Designing a minibinder against a hemerythrin-like protein

The site on this hemerythrin-like domain-containing protein from Pseudomonadota posed a problem of mixed chemistry. Its helices displayed many glutamates, interspersed with leucine, methionine, tyrosine and a few basic residues. A binder had to cover the nonpolar surface while leaving the charged groups either paired or in water. All structures and binding effects described here were computed, not measured.

Target sequence: MQYLDWKSEYKSGLECIDYEHKQLVNTINAVCENLAGKDAVEEVLEQLGLLYEKITTHFALEEKLMQEQQYHLYHGHKAQHAQLLENIRTMMDAYEDGSCDTCNKSLDECLISWFSQHFQTEHGIPIHFSDTSA

Starting binder, 67 residues: NNMSEERRRFEIALIKKRLEQLDRLEEYLEEQESEEESEEEREERKQAIREVQTLEKVLRRRLRRLQ

Computed backbone of the complex, before any changes:
């Protein structure tokens, strides 16, 4: 079973974002653990659905913070969030349809890859959120 | 037990209310379609609609399991 470990290279540089990301790491690992040894499609869809709900809420909060700080790359970052949500949605569709587009990787490998990449993408970007211009 | 059944009934009601809110949001997003929207705005609106639809599917699946 693979788990996502929090790494210093994931630190965005903003305390509120790093706190939320650490909570997401815990949530992702709990989902992976709950799916360990289970092959029931209905349970996989339940766990991915829970993750989708939590990630949607988290991204909405991040995007609100970016808009409030007038982050000029907001739309590009929002598109990255949308791609991650699309990855999860596509996985749920594949399980529901009985088709698996990720046959070369296990579900936990996919989740860990997607979120580690996302956290790395946000490394250093929120430094502009600490701009004290009010 | 009664506490478990009460929690289930509460969760069912909450999901139904959430589904009503998502239905209204989806309709609102569809009504915002405009020939004046940029390609970026169009893509963001379409993505928002897909997200609403996905949340609706997730919630409907959970509702079926509770009923």
């Amino acid at each position: 079973m693979q788990y996502l470990d929090w790494k210093s290279e994931y630190k965005s540089g903003l305390e509120c974002i790093d706190y939320e990301h650490k909570q997401l790491v815990n949530t992702i690992n709990a989902v992976c653990e709950n799916l360990a040894g289970k092959d029931a499609v209905e349970e996989v869809l339940e766990q991915l659905g829970l993750l989708y709900e939590k990630i949607t809420t988290h991204f909405a909060l991040e995007e609100k913070l970016m808009q409030e700080q007038q982050y000029h790359l907001y739309h590009g970052h929002k598109a990255q969030h949308a791609q991650l949500l699309e990855n999860i949605r596509t996985m749920m569709d594949a399980y529901e349809d009985g088709s698996c587009d990720t046959c070369n990787k296990s579900l936990d490998e996919c989740l860990i890859s997607w979120f580690s990449q996302h956290f790395q993408t946000e490394h250093g970007i929120p430094i502009h959120f600490s701009d004290t211009s009010a | 037990n009664n506490m478990s059944e009460e929690r289930r009934r509460f969760e069912i009601a909450l999901i139904k209310k959430r589904l009503e809110q998502l239905d209204r949001l989806e309709e609102y997003l569809e009504e915002q379609e405009s020939e004046e929207e940029s390609e970026e705005e169009r893509e963001e609106r379409k993505q928002a609609i897909r997200e609403v639809q996905t949340l609706e599917k997730v919630l409907r699946r959970r509702l079926r399991r509770l009923q």

The binder met the target with its second helix. At one end, binder Glu40 and Glu44 lay against target His75. In the middle, binder Thr54, Leu55 and Val58 covered the area around target Tyr52, and toward the other end, basic binder side chains faced target carboxylates. This design was the first current lead, and each new design was built on the lead of the moment and compared with it.

With L55F made, binding was likely to be far poorer. Binder Leu55 had rested against target Tyr52 and Glu53, whereas the phenylalanine variant could not be placed reliably on the target. The larger, rigid ring may not have fitted the space that leucine occupied.

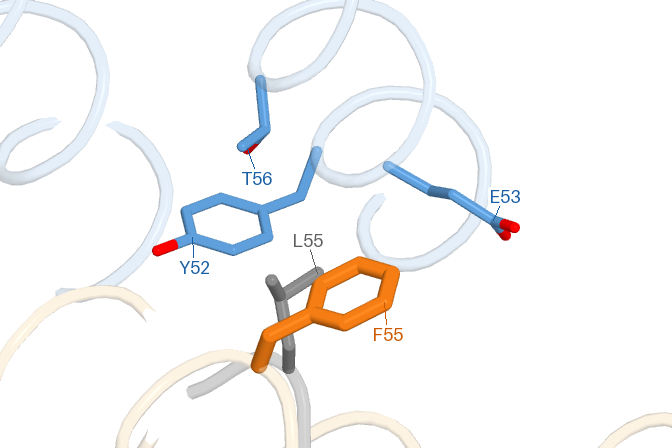
L55F beside target Tyr52, Glu53 and Thr56, with the old side chain gray, the new one orange and target residues blue. In every panel, a dashed line is a polar contact in that particular model; the description keeps to bonds found in a majority of the models.

V58F/L59I made predicted binding much weaker. Binder Val58 had nestled among target Gly49, Glu53 and Met92, but phenylalanine kept only Met92. Binder position 59 grazed target Glu53 before and after. The ring may have fitted poorly, although the effects of the two substitutions were not separated.

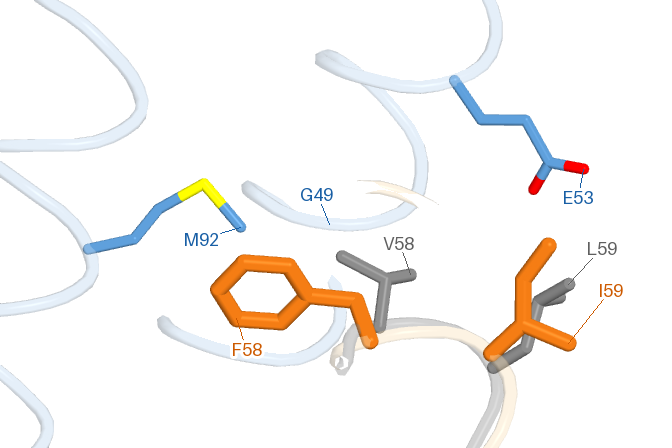
V58F/L59I with target Gly49, Glu53 and Met92.

The E51W design underperformed the current lead by a wide margin in the predictions. Binder Glu51 had lain against target Leu85. A leucine neighbor might seem to invite a hydrophobic partner, yet tryptophan left no dependable model of the complex, perhaps because the indole was too bulky.

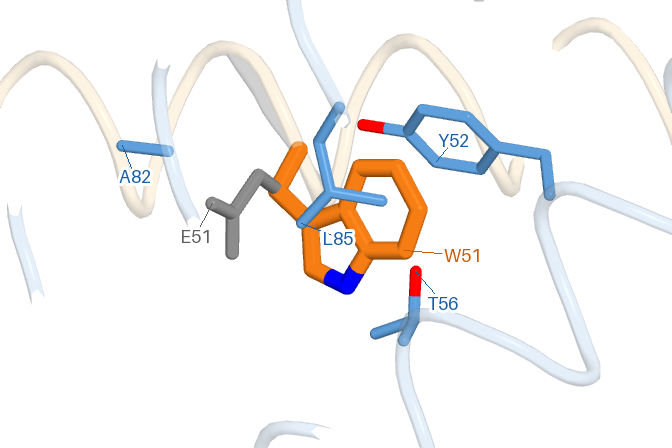
E51W overlaid on the earlier pose, with target Tyr52, Thr56, Ala82 and Leu85.

Y28W/Q47D left predicted binding essentially unchanged. Binder position 28, in the first helix, made no lasting target contact with either side chain, and binder Asp47 touched target Ala82 as glutamine had. Binder Arg50 came near the like-charged target Arg89, without an evident net cost. Neither substitution was kept.

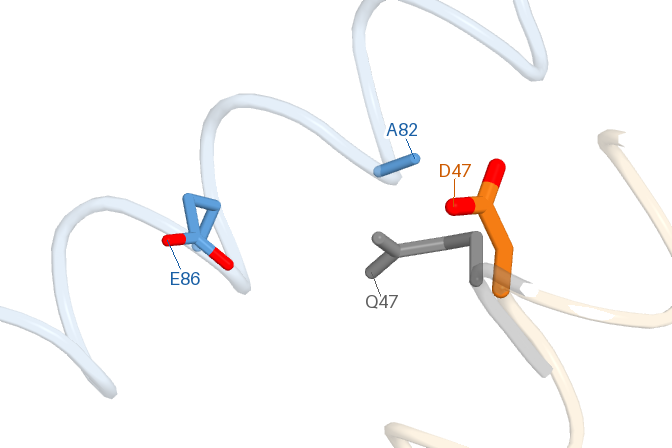
Q47D near target Ala82 and Glu86.

With Q47Y, binding was expected to be poorer. Tyrosine still touched target Ala82, but binder Glu40 lost its packing against target His75, binder Glu44 its hydrogen bond to that histidine, and binder Val58 its contact with target Glu53. Binder Arg50 again approached target Arg89. Since the small aspartate had been tolerated, the large ring may have nudged the helix out of position.

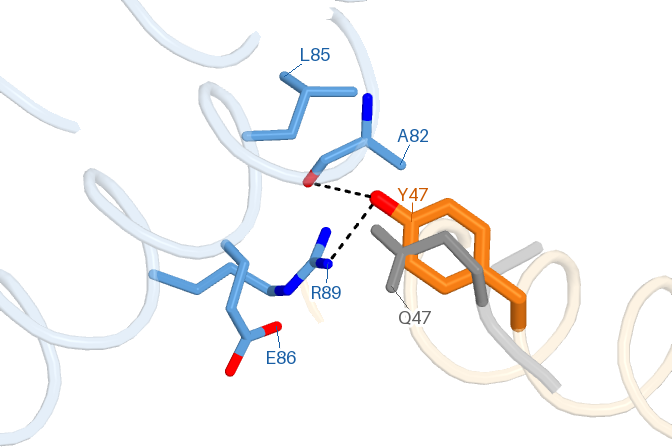
Q47Y with target Ala82, Leu85, Glu86 and Arg89.

L55F/R65V made modelled binding far weaker. It replaced both the binder leucine beside target Tyr52 and the arginine that formed salt bridges with target Glu43 and Glu46, and no trustworthy arrangement emerged. L55F alone had already been very damaging, so the cost of losing the arginine remained unknown.

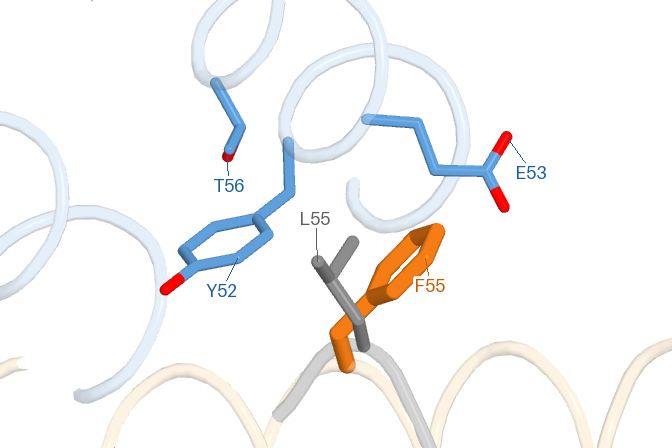
L55F overlaid on the earlier pose, near target Tyr52, Glu53 and Thr56.

Set against the current lead, V58P fell far short in predicted binding. Valine's packing against target Gly49, Glu53 and Met92 gave way to an uncertain placement of the whole binder. Proline lacks the backbone NH needed for helical hydrogen bonding, so it plausibly distorted the binding helix.

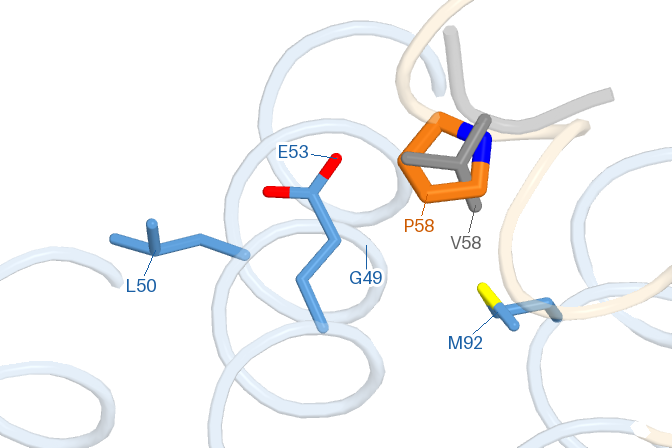
V58P overlaid on the earlier pose, with target Gly49, Leu50, Glu53 and Met92.

Basically, L59H left predicted binding where it was. Histidine, like leucine, only brushed target Glu53, suggesting a peripheral position. The salt bridge from binder Lys57 to target Glu96 and the contact of binder Val58 with target Glu53 disappeared without a clear penalty. The starting design remained the lead.

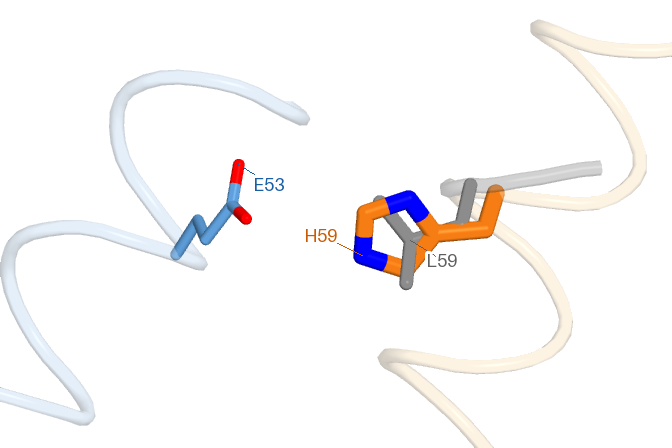
L59H beside target Glu53.

Once K57N was made, binding was likely to be poorer. Binder Lys57 had formed salt bridges with target Asp93 and Glu96, while asparagine held no persistent contact. The short, neutral amide apparently gave up the charge pairing and reached nothing in return.

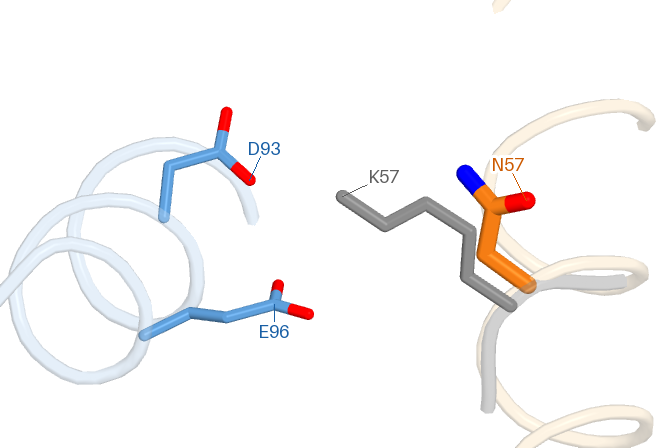
K57N with target Asp93 and Glu96.

K57Y made predicted binding stronger. Tyrosine also gave up the salt bridges, but it hydrogen-bonded to target Glu96, and binder Thr54 gained a hydrogen bond to target Arg89. Taken with the asparagine result, this suggested that reaching the target mattered more here than carrying a positive charge. This design became the current lead, and Tyr57 was carried forward.

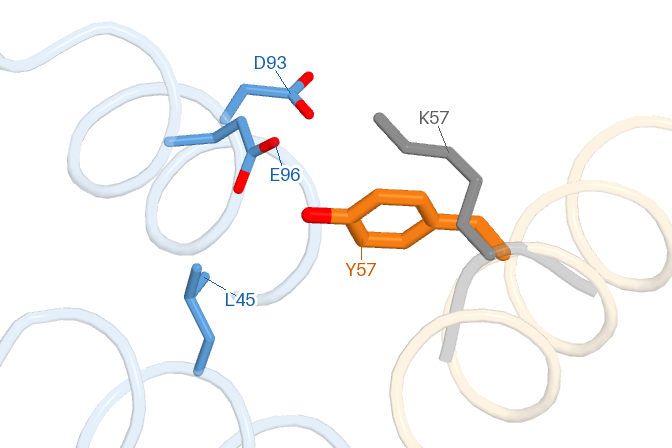
K57Y with target Leu45, Asp93 and Glu96.

The R50L design was computed to underperform the new lead. Binder Arg50 had paired with target Glu86, whereas leucine leaned against target Arg89. A new hydrogen bond from binder Glu40 to target His75 and a salt bridge from binder Arg61 to target Glu46 seemingly did not make up for the lost pair.

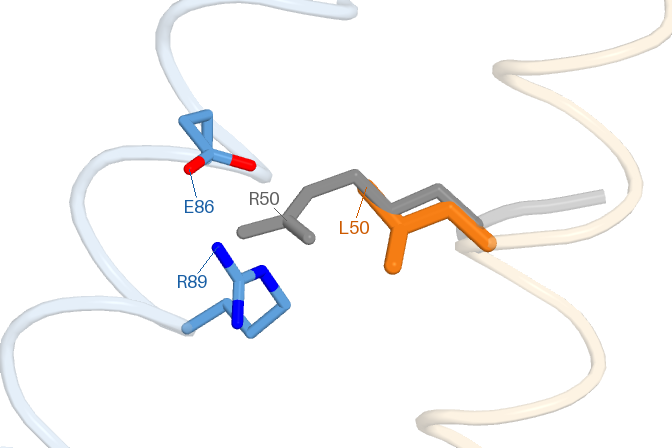
R50L near target Glu86 and Arg89.

V58N pushed predicted binding sharply downward. Binder Val58 had sat against target Gly49, Glu53 and Met92, but with asparagine the complex could not be modelled with confidence. The two side chains are similar in size, so the trouble may have been the cost of burying a polar amide.

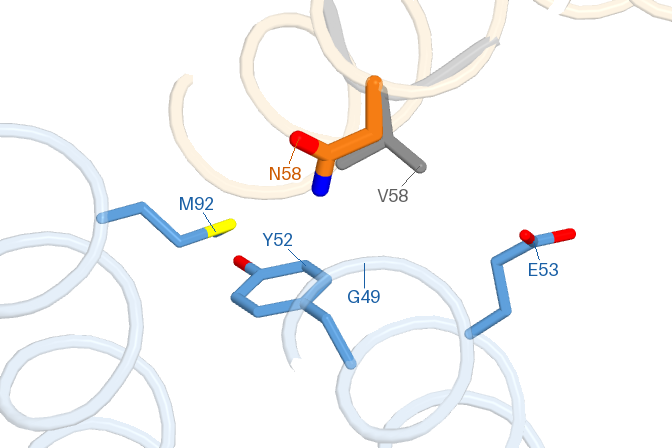
V58N overlaid on the earlier pose, with target Gly49, Tyr52, Glu53 and Met92.

With R50T/R62K, binding was expected to be far poorer. Binder Thr50 lost the salt bridge to target Glu86 and only skimmed target Arg89, which also lost its hydrogen bond to binder Thr54. In the lead, binder Arg62 bridged target Glu46 and Glu53, but lysine held only Glu53. Arginine's broad guanidinium group spans carboxylates more readily than lysine's amine, though the loss could not be assigned to either substitution alone.

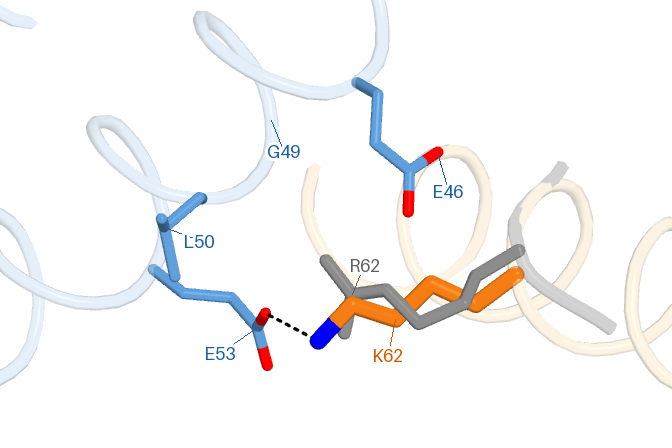
R62K with target Glu46, Gly49, Leu50 and Glu53.

V58L made modelled binding much weaker. Valine's contacts with target Gly49, Glu53 and Met92 were replaced by no reliable arrangement. Leucine is also nonpolar but branches one carbon farther from the backbone, so shape appeared to matter as well as polarity.

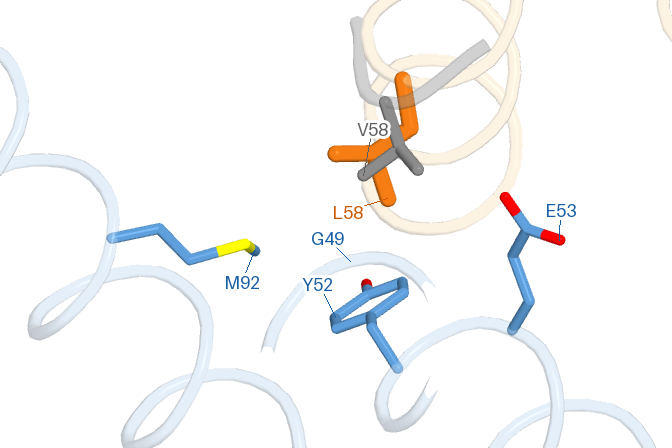
V58L with target Gly49, Tyr52, Glu53 and Met92.

The R62W design was predicted to fall far behind the current lead. Binder Arg62 had paired with target Glu46 and Glu53, and the tryptophan variant found no convincing position. A bulky, neutral indole cannot form salt bridges and probably suited this acidic patch badly.

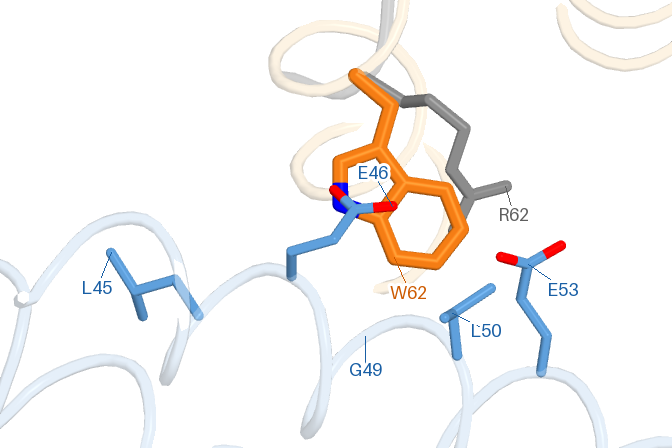
R62W overlaid on the earlier pose, with target Leu45, Glu46, Gly49, Leu50 and Glu53.

T54I/Y57F pushed computed binding steeply downward. Each substitution removed a hydroxyl group: binder Thr54 had hydrogen-bonded to target Arg89 while touching target Tyr52, and binder Tyr57 had hydrogen-bonded to target Glu96. Losing those bonds was a plausible cause, but the complex was too uncertain to show new contacts, and neither substitution was tried alone.

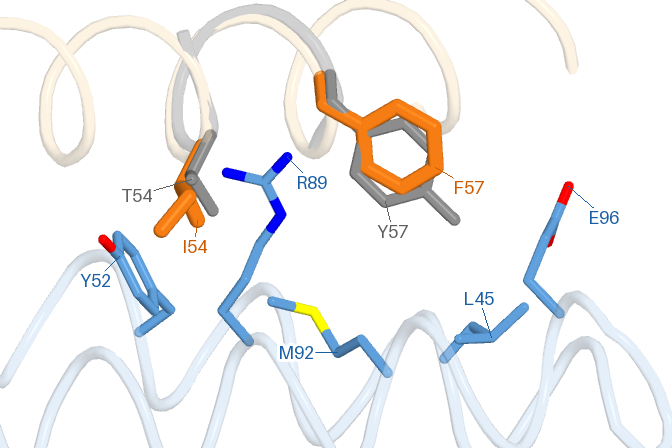
T54I/Y57F overlaid on the earlier pose, with target Leu45, Tyr52, Arg89, Met92 and Glu96.

With E40R/V58I made, binding was predicted to be better. Binder Arg40 lay against target His75 as glutamate had. Binder Ile58 kept valine's contacts and added target Tyr52, while binder Tyr57 gained packing against target Met92. Isoleucine retains valine's branch next to the backbone and adds a carbon, which may explain why it fitted where leucine had not, although a contribution from Arg40 could not be excluded. Both substitutions were kept.

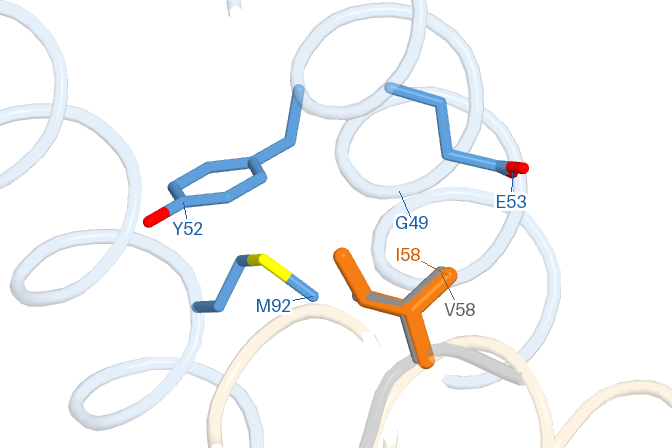
V58I with target Gly49, Tyr52, Glu53 and Met92.

The best design overall therefore carried E40R/K57Y/V58I. It was predicted to bind far better than the starting design, with a confidently modelled interface.

Final binder: NNMSEERRRFEIALIKKRLEQLDRLEEYLEEQESEEESEREREERKQAIREVQTLEYILRRRLRRLQ

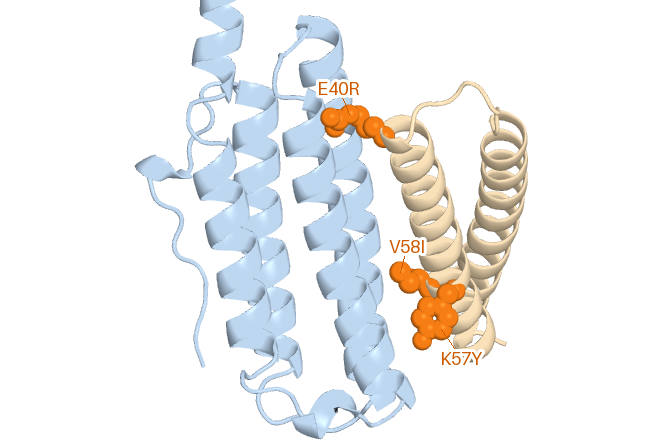
The final complex, with the target pale blue, the binder pale orange and the side chains changed by E40R/K57Y/V58I as orange spheres.

For this target, the predictions favored a helix with a closely fitted center. Binder position 58 preferred a nonpolar, beta-branched side chain over target Gly49 and Met92, with leucine at 55 against target Tyr52. Beside them, the favored residues were hydroxyl-bearing: binder Thr54 bonding to target Arg89 and binder Tyr57 to target Glu96. Arginines were favored at binder positions 50, facing target Glu86, and 62, facing target Glu46 and Glu53. Binder Arg61 and Arg65 paired with target Glu42 and Glu46, and binder Arg40 and Glu44 met target His75, though none of these was tested alone. The predictions argued against large rings at binder positions 47, 51, 55 and 62, against proline, asparagine, leucine and probably phenylalanine at 58, and against giving up a salt bridge or hydrogen bond without an adequate replacement.